Reshaping a nanobody against an Alcaligenaceae virulence factor domain

The starting design was a 123-residue nanobody that lay along the helices and a neighbouring loop of its target, a virulence factor domain-containing protein from Alcaligenaceae. Every structure and outcome here came from computation, and none was measured in a laboratory.

Target sequence: MMYTITLQDPPSDTPERARSDAEHRFQRTLERALGGPENVIAAYRAWQTAEETSEAEMSDEDMAMAKKWFAAASRARNDGLRDLGETEAWFEVRLAK

Starting nanobody: EVQLVESGGGLVQPGGSLTLSCAASGFTISSSYMAWYRQAPGKKRELVAGIAKHNFTAYMDSVKGRFTISRDNAKNSVYLQMNSLRAEDTAVYYCATEINSGGLFSGDAKELWGQGTLVTVSS

Co-folded model of the target and the binder:
Amino acid sequence: MMYTITLQDPPSDTPERARSDAEHRFQRTLERALGGPENVIAAYRAWQTAEETSEAEMSDEDMAMAKKWFAAASRARNDGLRDLGETEAWFEVRLAK
Amino acid sequence: EVQLVESGGGLVQPGGSLTLSCAASGFTISSSYMAWYRQAPGKKRELVAGIAKHNFTAYMDSVKGRFTISRDNAKNSVYLQMNSLRAEDTAVYYCATEINSGGLFSGDAKELWGQGTLVTVSS
């Protein structure tokens, strides 16, 4: 399974190269922090479950993976946006076949 | 009225400590993603620490181990304990809330910001 990163709502006039550079930095930081693309996918799934599930219903493993996702994605956001101006831009993660 | 009010900033020497507080009114923080951002002169605002549902926490690398984010749902407040302060921590610190953290600050989220509190770390 593959995944994609899309920068949403970048500053007006953001060049296409700057957009793709930001997406690449976000993805690279995620993959370094989580240990590769398969682990990124697993952590993101655990995060999605955590958003929809009470703490009492989550396994310890899913909780640990969701924690890793939140920490990694927060750091990756800072890295991804570092060369953009003030912005409400965000990185959308989508799982693909 | 929905409001975030930061307090606790000040002047400290390197190696010192401060506790920042963020009191929320008009909404309940227990189900919200809450974060501290900072903005140093001439730089863009950056995420310092966040706390999500299930009390998941995240920190930027330069503050990890020195700063601790926490929340007290009974007081409807978020805190940032800052230890071992360095000159590069000098900034205006902002408390913020984000509605959706799945993609981190998704387009559905509307950010609310406080007024900011100044932290100066100087010899």

Residues were numbered sequentially along each chain, without an antibody numbering scheme. The nanobody's CDR2 loop set H54 and F56 against the target's surface from W47 to F70, while CDR3 reached target F70, R77 and W90. The framework took part too, with salt bridges from its R45 to target E86 and from its D61 to target R75. Each step began from the running best and was compared with it.

1. The first change was L104Y in CDR3, where the leucine had rested against target F70 and R77. The variant ranked lower and was set aside. The tyrosine kept R77 but left F70, reaching target F26, A73, S74 and F91 and hydrogen bonding to the F91 backbone. Binder F105 took up F70, and binder L47 lost target S74. The larger ring may have gained its contacts by disturbing a better fit.

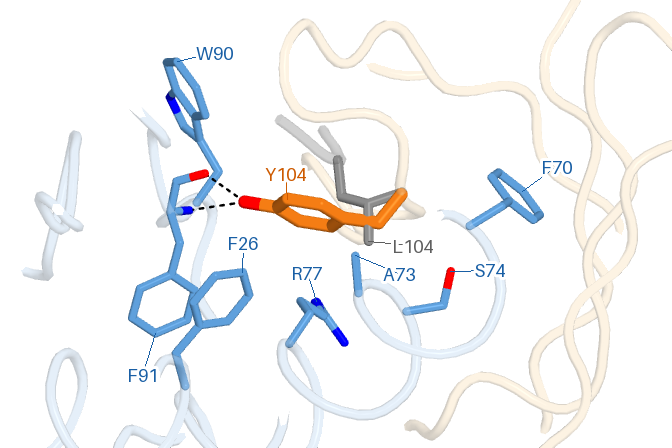
L104Y is shown near target F70, R77 and F91, with the old side chain gray, the new one orange and target residues blue. Only one of the repeated predictions is pictured each time, with dashes for its possible hydrogen bonds; some don't hold up in repeat predictions, and the text doesn't count them.

2. A109I enlarged a CDR3 alanine that had no lasting contact with the target. The ranking hardly moved, and the alanine stayed. Isoleucine found no partner either, so its extra hydrophobic surface apparently went unused.

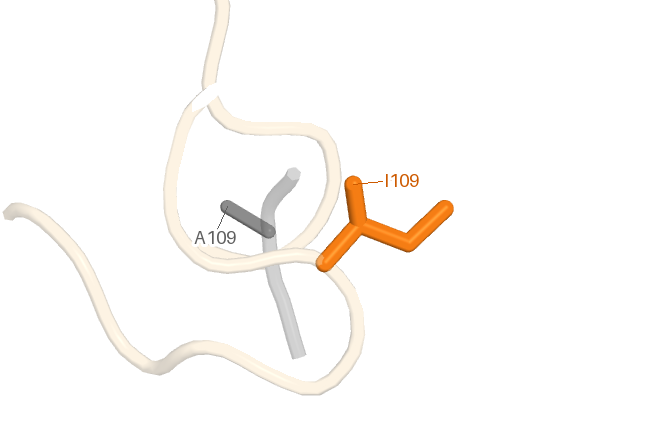
A109I is shown with no target residue near enough to draw.

3. F105S removed a CDR3 ring that had lain against target R77. The modelled interface was about as good as before, and the change was not kept. Serine only grazed target W90, which suggested that the ring's contact with R77 had contributed little at this stage.

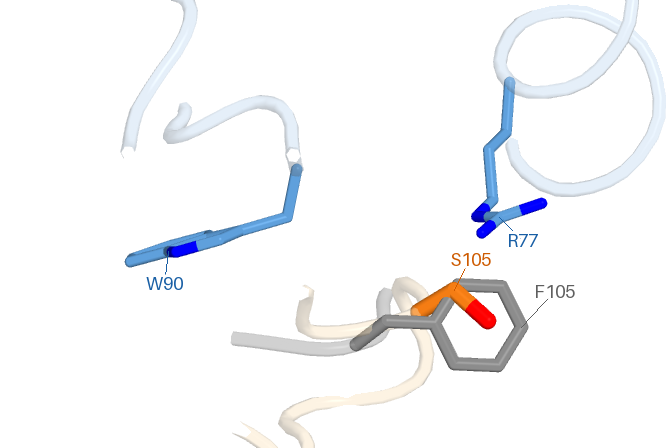
F105S appears beside target R77 and W90.

4. E111L replaced a CDR3 glutamate that had just brushed target R77. The modelled interface improved, and this became the running best. Leucine formed no persistent contact, so the contacts did not explain the gain. One possibility was that shedding a negative charge suited the target's acidic loop around E86 and E88.

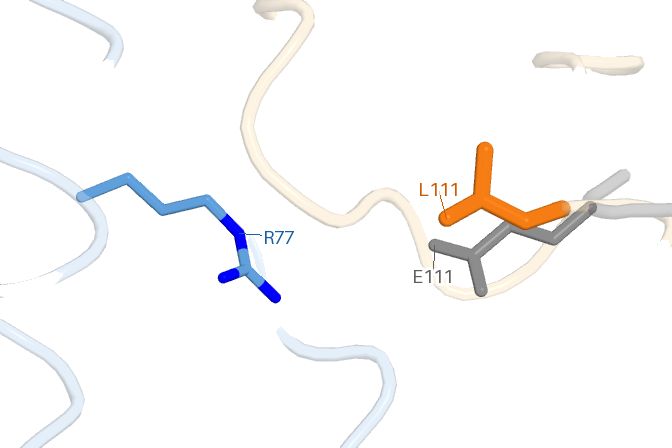
E111L is drawn with target R77.

5. Two CDR3 changes came together, A109Y and K110Y. The alanine had lightly touched target W90, and the lysine target E88. The pair ranked higher, and both were carried forward. Y109 lay against target W90 and hydrogen bonded to target R77, Y110 found no regular partner, and binder K44 gained contact with target E86. A ring with a hydroxyl plausibly suited a site offering both tryptophan and arginine, though this step could not separate the two changes.

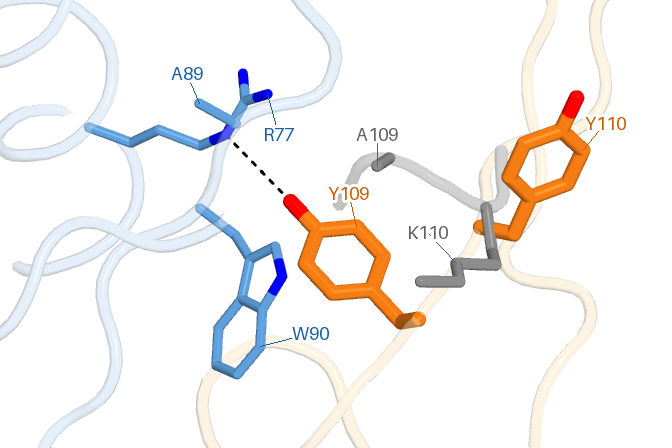
A109Y and K110Y are shown near target R77, A89 and W90, with the earlier binder overlaid on the variant's pose.

6. A52N altered a CDR2 alanine nestled against target W47 and F70. The modelled interface deteriorated sharply, so alanine remained. Asparagine kept F70 but lost W47, and framework K44 let go of target L81, R82 and E86. A larger, polar amide probably fitted poorly beside these aromatic rings and shifted the binder.

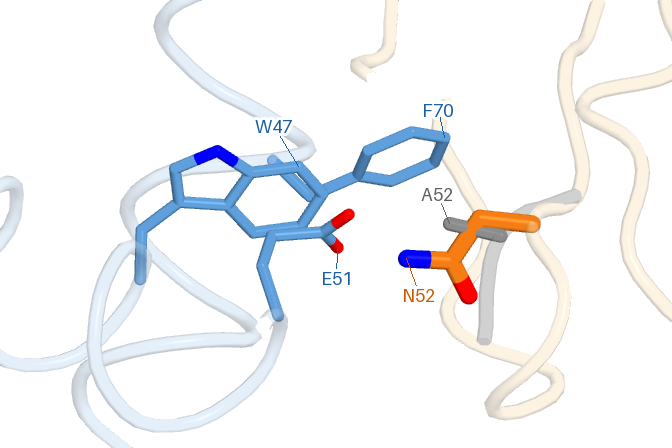
A52N is seen among target W47, E51 and F70.

7. Y110K restored the original lysine where the binder's tyrosine had no stable contact. The variant ranked about level, and the running best kept Y110. Lysine also stayed clear of the target, and binder K44 lost its contact with target E86. By inference, A109Y had supplied most of the gain in step 5.

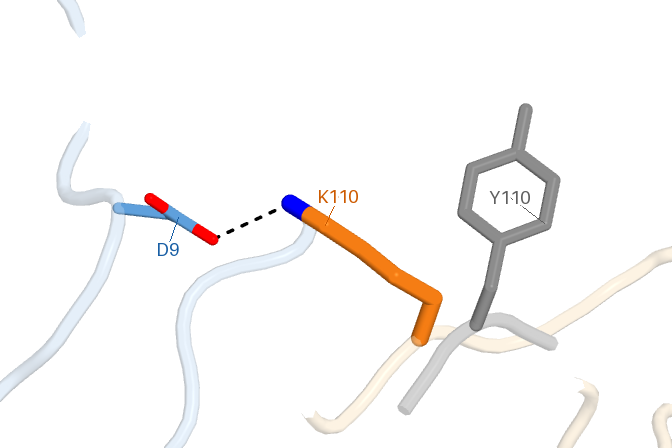
Y110K is drawn with target D9.

8. This step combined A52N, at the alanine touching target W47 and F70, with G102S, at a CDR3 glycine that had no settled contact. It ranked far lower, and neither change was kept. S102 merely skimmed target E51, while N52 lost W47 and binder K44 lost the same contacts as in step 6. That resemblance pointed to A52N as the likely cause.

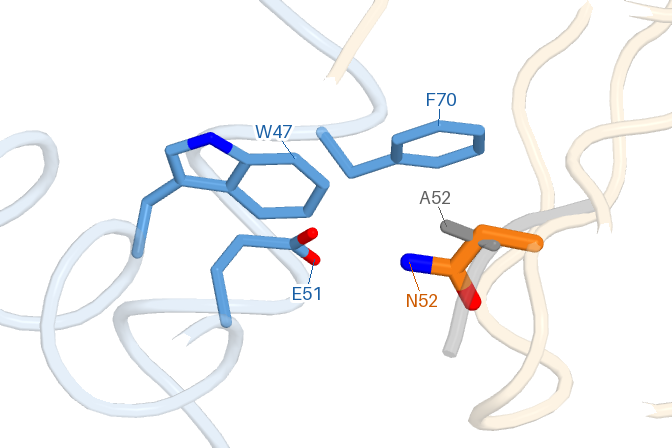
The A52N change is shown with target W47, E51 and F70.

9. A52N was next paired with Y109I. The alanine had touched target W47 and F70, and the tyrosine target R77 and W90. A large deterioration of the modelled interface followed, leaving the running best in place. N52 held only F70, I109 had no lasting contact, and binder K44 and R45 each lost an interaction with target E86. Since A52N had been so costly alone, the isoleucine's share was uncertain.

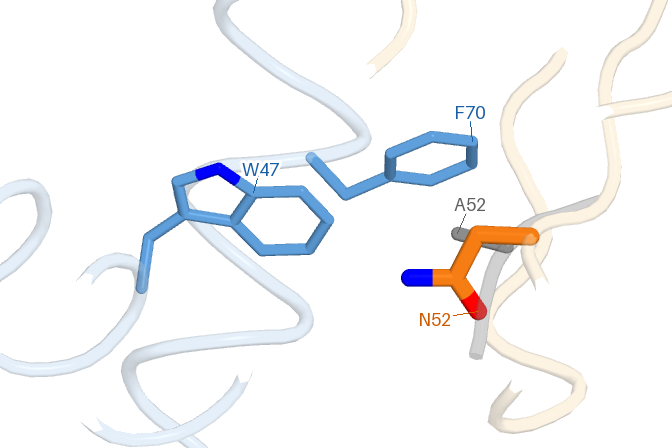
A52N is pictured next to target W47 and F70.

10. H54Y changed a CDR2 histidine that had hydrogen bonded to the backbone of target A50 and T53 and packed against A50, S54, E55 and M63. The ranking was essentially unchanged, and the variant was not adopted. Tyrosine preserved those contacts, adding target M58 and a hydrogen bond to the E55 backbone. Binder K53 also gained bonds to the target backbone, while binder F56 lost target A50. Either ring seemed to fit, and extra contacts alone brought no clear advantage.

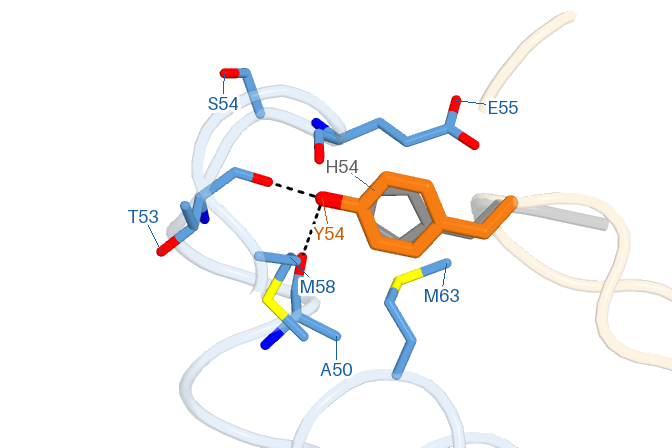
H54Y is shown among target A50, T53, E55, M58 and M63.

11. H54N and Y109Q put amides in place of two binder rings, the histidine beside target A50 to E55 and the tyrosine on target R77 and W90. The design ranked much lower and was dropped. It could not be placed reliably on the target, so there were no new contacts to interpret. Lost ring packing was a plausible reason, but neither change could be singled out.

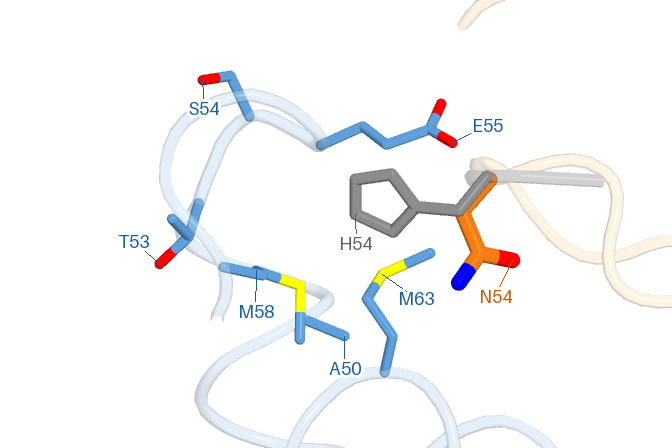
H54N is overlaid on the earlier design's pose, near target A50, T53, E55 and M63.

12. D108P replaced a CDR3 aspartate that had sat near another negative charge, target D9. The modelled interface improved, giving a new running best. Proline took over target W90 from binder Y109, which now lay against target R77. Binder Y110 reached target E88 and the backbone of binder L104 bonded to target E51, although binder A52 lost target W47. Relief of repulsion, new packing and a stiffer loop may all have helped.

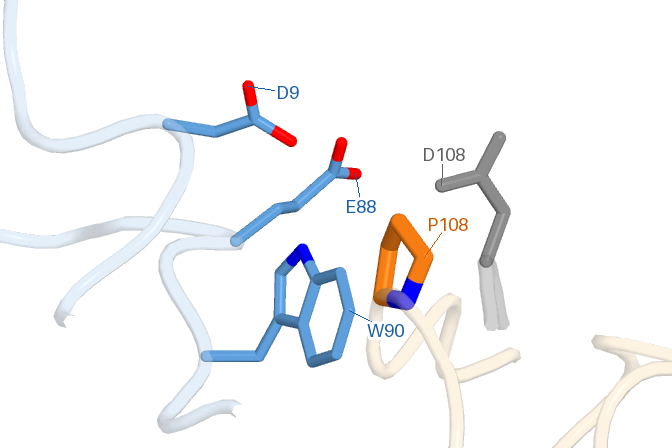
D108P is shown near target D9, E88 and W90, with the earlier binder overlaid on the variant's pose.

13. A52N was applied alone to this design, in which the alanine touched only target F70. It ranked far lower and was discarded. Asparagine still met F70, but hydrogen bonds to the target backbone disappeared, from binder K53 to E51 and from binder K44 to L81 and L84. Losing W47 therefore could not be the whole explanation at this position, and a poor fit of the amide itself seemed likelier.

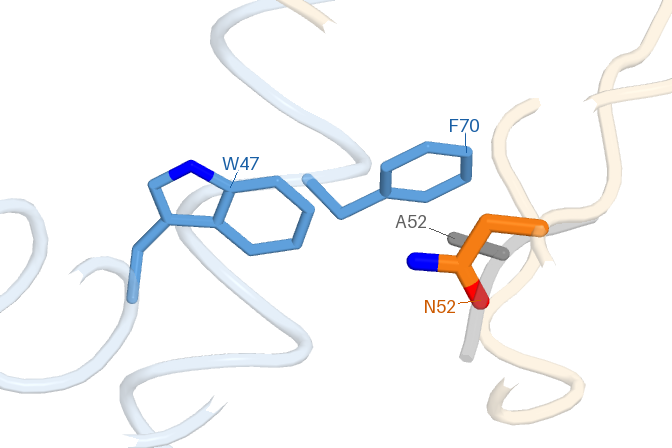
A52N appears with target W47 and F70.

14. H54N came with Y110K. The histidine had held target A50, T53 to E55 and M63, and the tyrosine now rested on target E88. The modelled interface deteriorated greatly, and both changes were left behind. No dependable binding pose emerged. Suspicion fell on H54N, shared with step 11, although it was never tested alone and Y110K had been neutral only before the E88 contact formed.

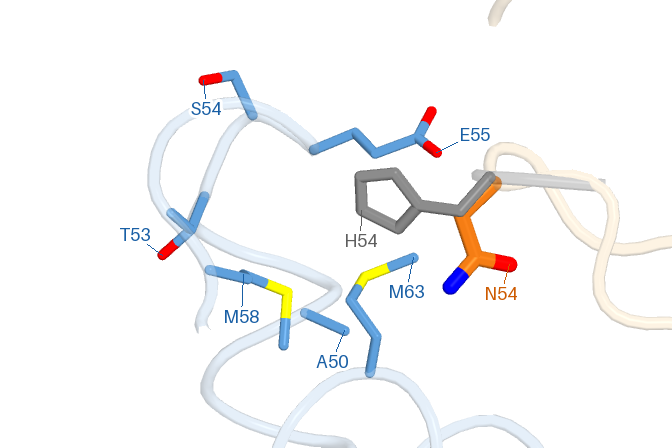
H54N is laid onto the earlier design's pose beside target A50, S54, E55 and M63.

15. A52N and Y109I were combined again, now with the alanine on target F70 and the tyrosine on target R77. The variant ranked lower, and the running best stood. Both new side chains kept those partners, but binder K44, K53 and H54 lost interactions with target L81, E51 and A50, respectively. The losses partly echoed step 13, suggesting that asparagine had again unsettled the fit.

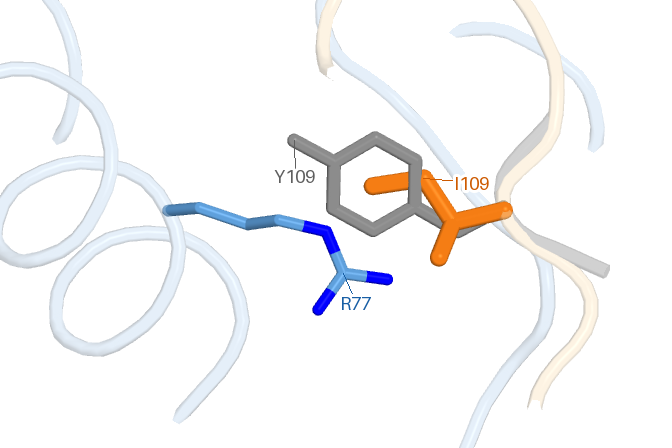
The Y109I change is drawn beside target R77.

16. S31N, at a CDR1 serine with no regular target contact, was joined by H54Y, at the histidine touching target A50, T53 to E55 and M63. Together they ranked higher and entered the running best. N31 had no lasting contact, while Y54 again added target M58 and the E55 backbone. In the framework, Y37 engaged target E86 as R45 lost its salt bridge there, and K44 traded its bonds to the target backbone for contact with D83. H54Y alone had been neutral in an earlier design, so neither change could take sole credit.

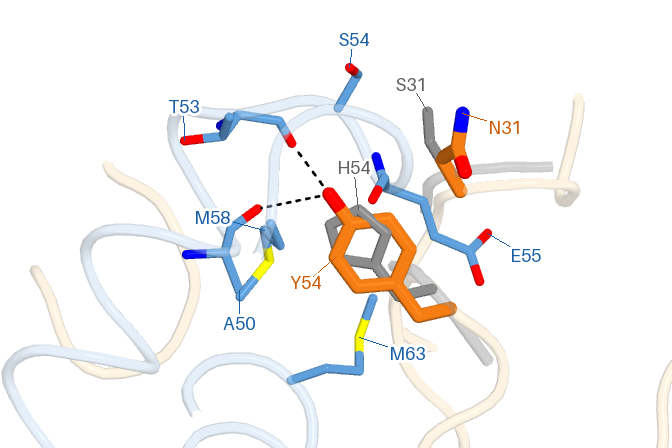
H54Y and S31N are shown with target A50, T53, E55, M58 and M63.

17. Y109P replaced a CDR3 tyrosine that had leaned on target R77 and E88 and shared a backbone hydrogen bond with E88. The ranking stayed about the same, and tyrosine was retained. Proline kept only the packing on E88, while binder F105 gained target S74. With binder P108 already covering target W90, the ring may have become dispensable, or proline's rigidity may have offset its loss.

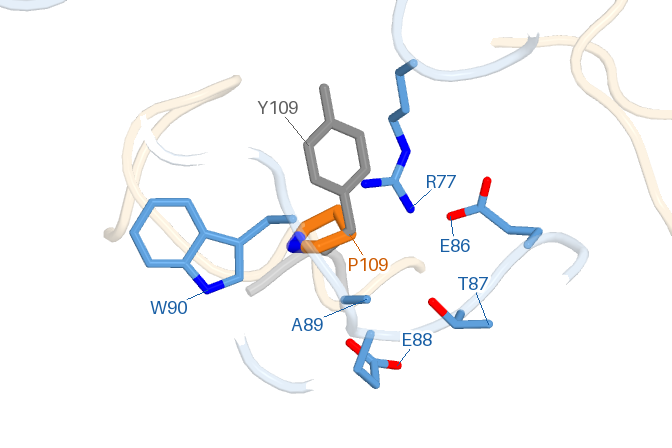
Y109P is seen near target R77, E88 and W90.

The best design overall was the one from step 16, carrying S31N, H54Y, D108P, A109Y, K110Y and E111L. It ranked far higher than the start, and its interface was predicted with confidence.

Final nanobody: EVQLVESGGGLVQPGGSLTLSCAASGFTISNSYMAWYRQAPGKKRELVAGIAKYNFTAYMDSVKGRFTISRDNAKNSVYLQMNSLRAEDTAVYYCATEINSGGLFSGPYYLLWGQGTLVTVSS

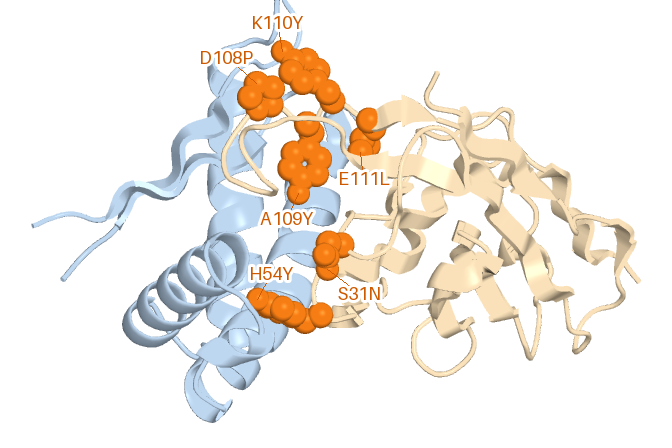
The whole final complex is shown with the target pale blue, the binder pale orange and the side chains that differ from the start as orange spheres.

So what did this target want from a binder? In CDR2, the predictions favored a small alanine at 52 against target F70, and a ring at 54, histidine or tyrosine, that could both pack and hydrogen bond to the target backbone. Binder F56, never varied, joined L104 and F105 over the target's aromatic W47 and F70, although F105 had tolerated serine early on.

In CDR3, they favored proline at 108 against target W90 and leucine at 111, which ended up beside target E86, each replacing a negative charge. Tyrosine at 109 appeared useful at first but was replaceable by proline later, and 110 seemed to matter little when tested alone. Framework Y37, K44, L47, D61 and W113 completed the modelled interface, though their importance was untested.

The predictions argued most firmly against asparagine at binder position 52. They also disfavored tyrosine at 104 and, on the evidence of paired changes only, asparagine at 54.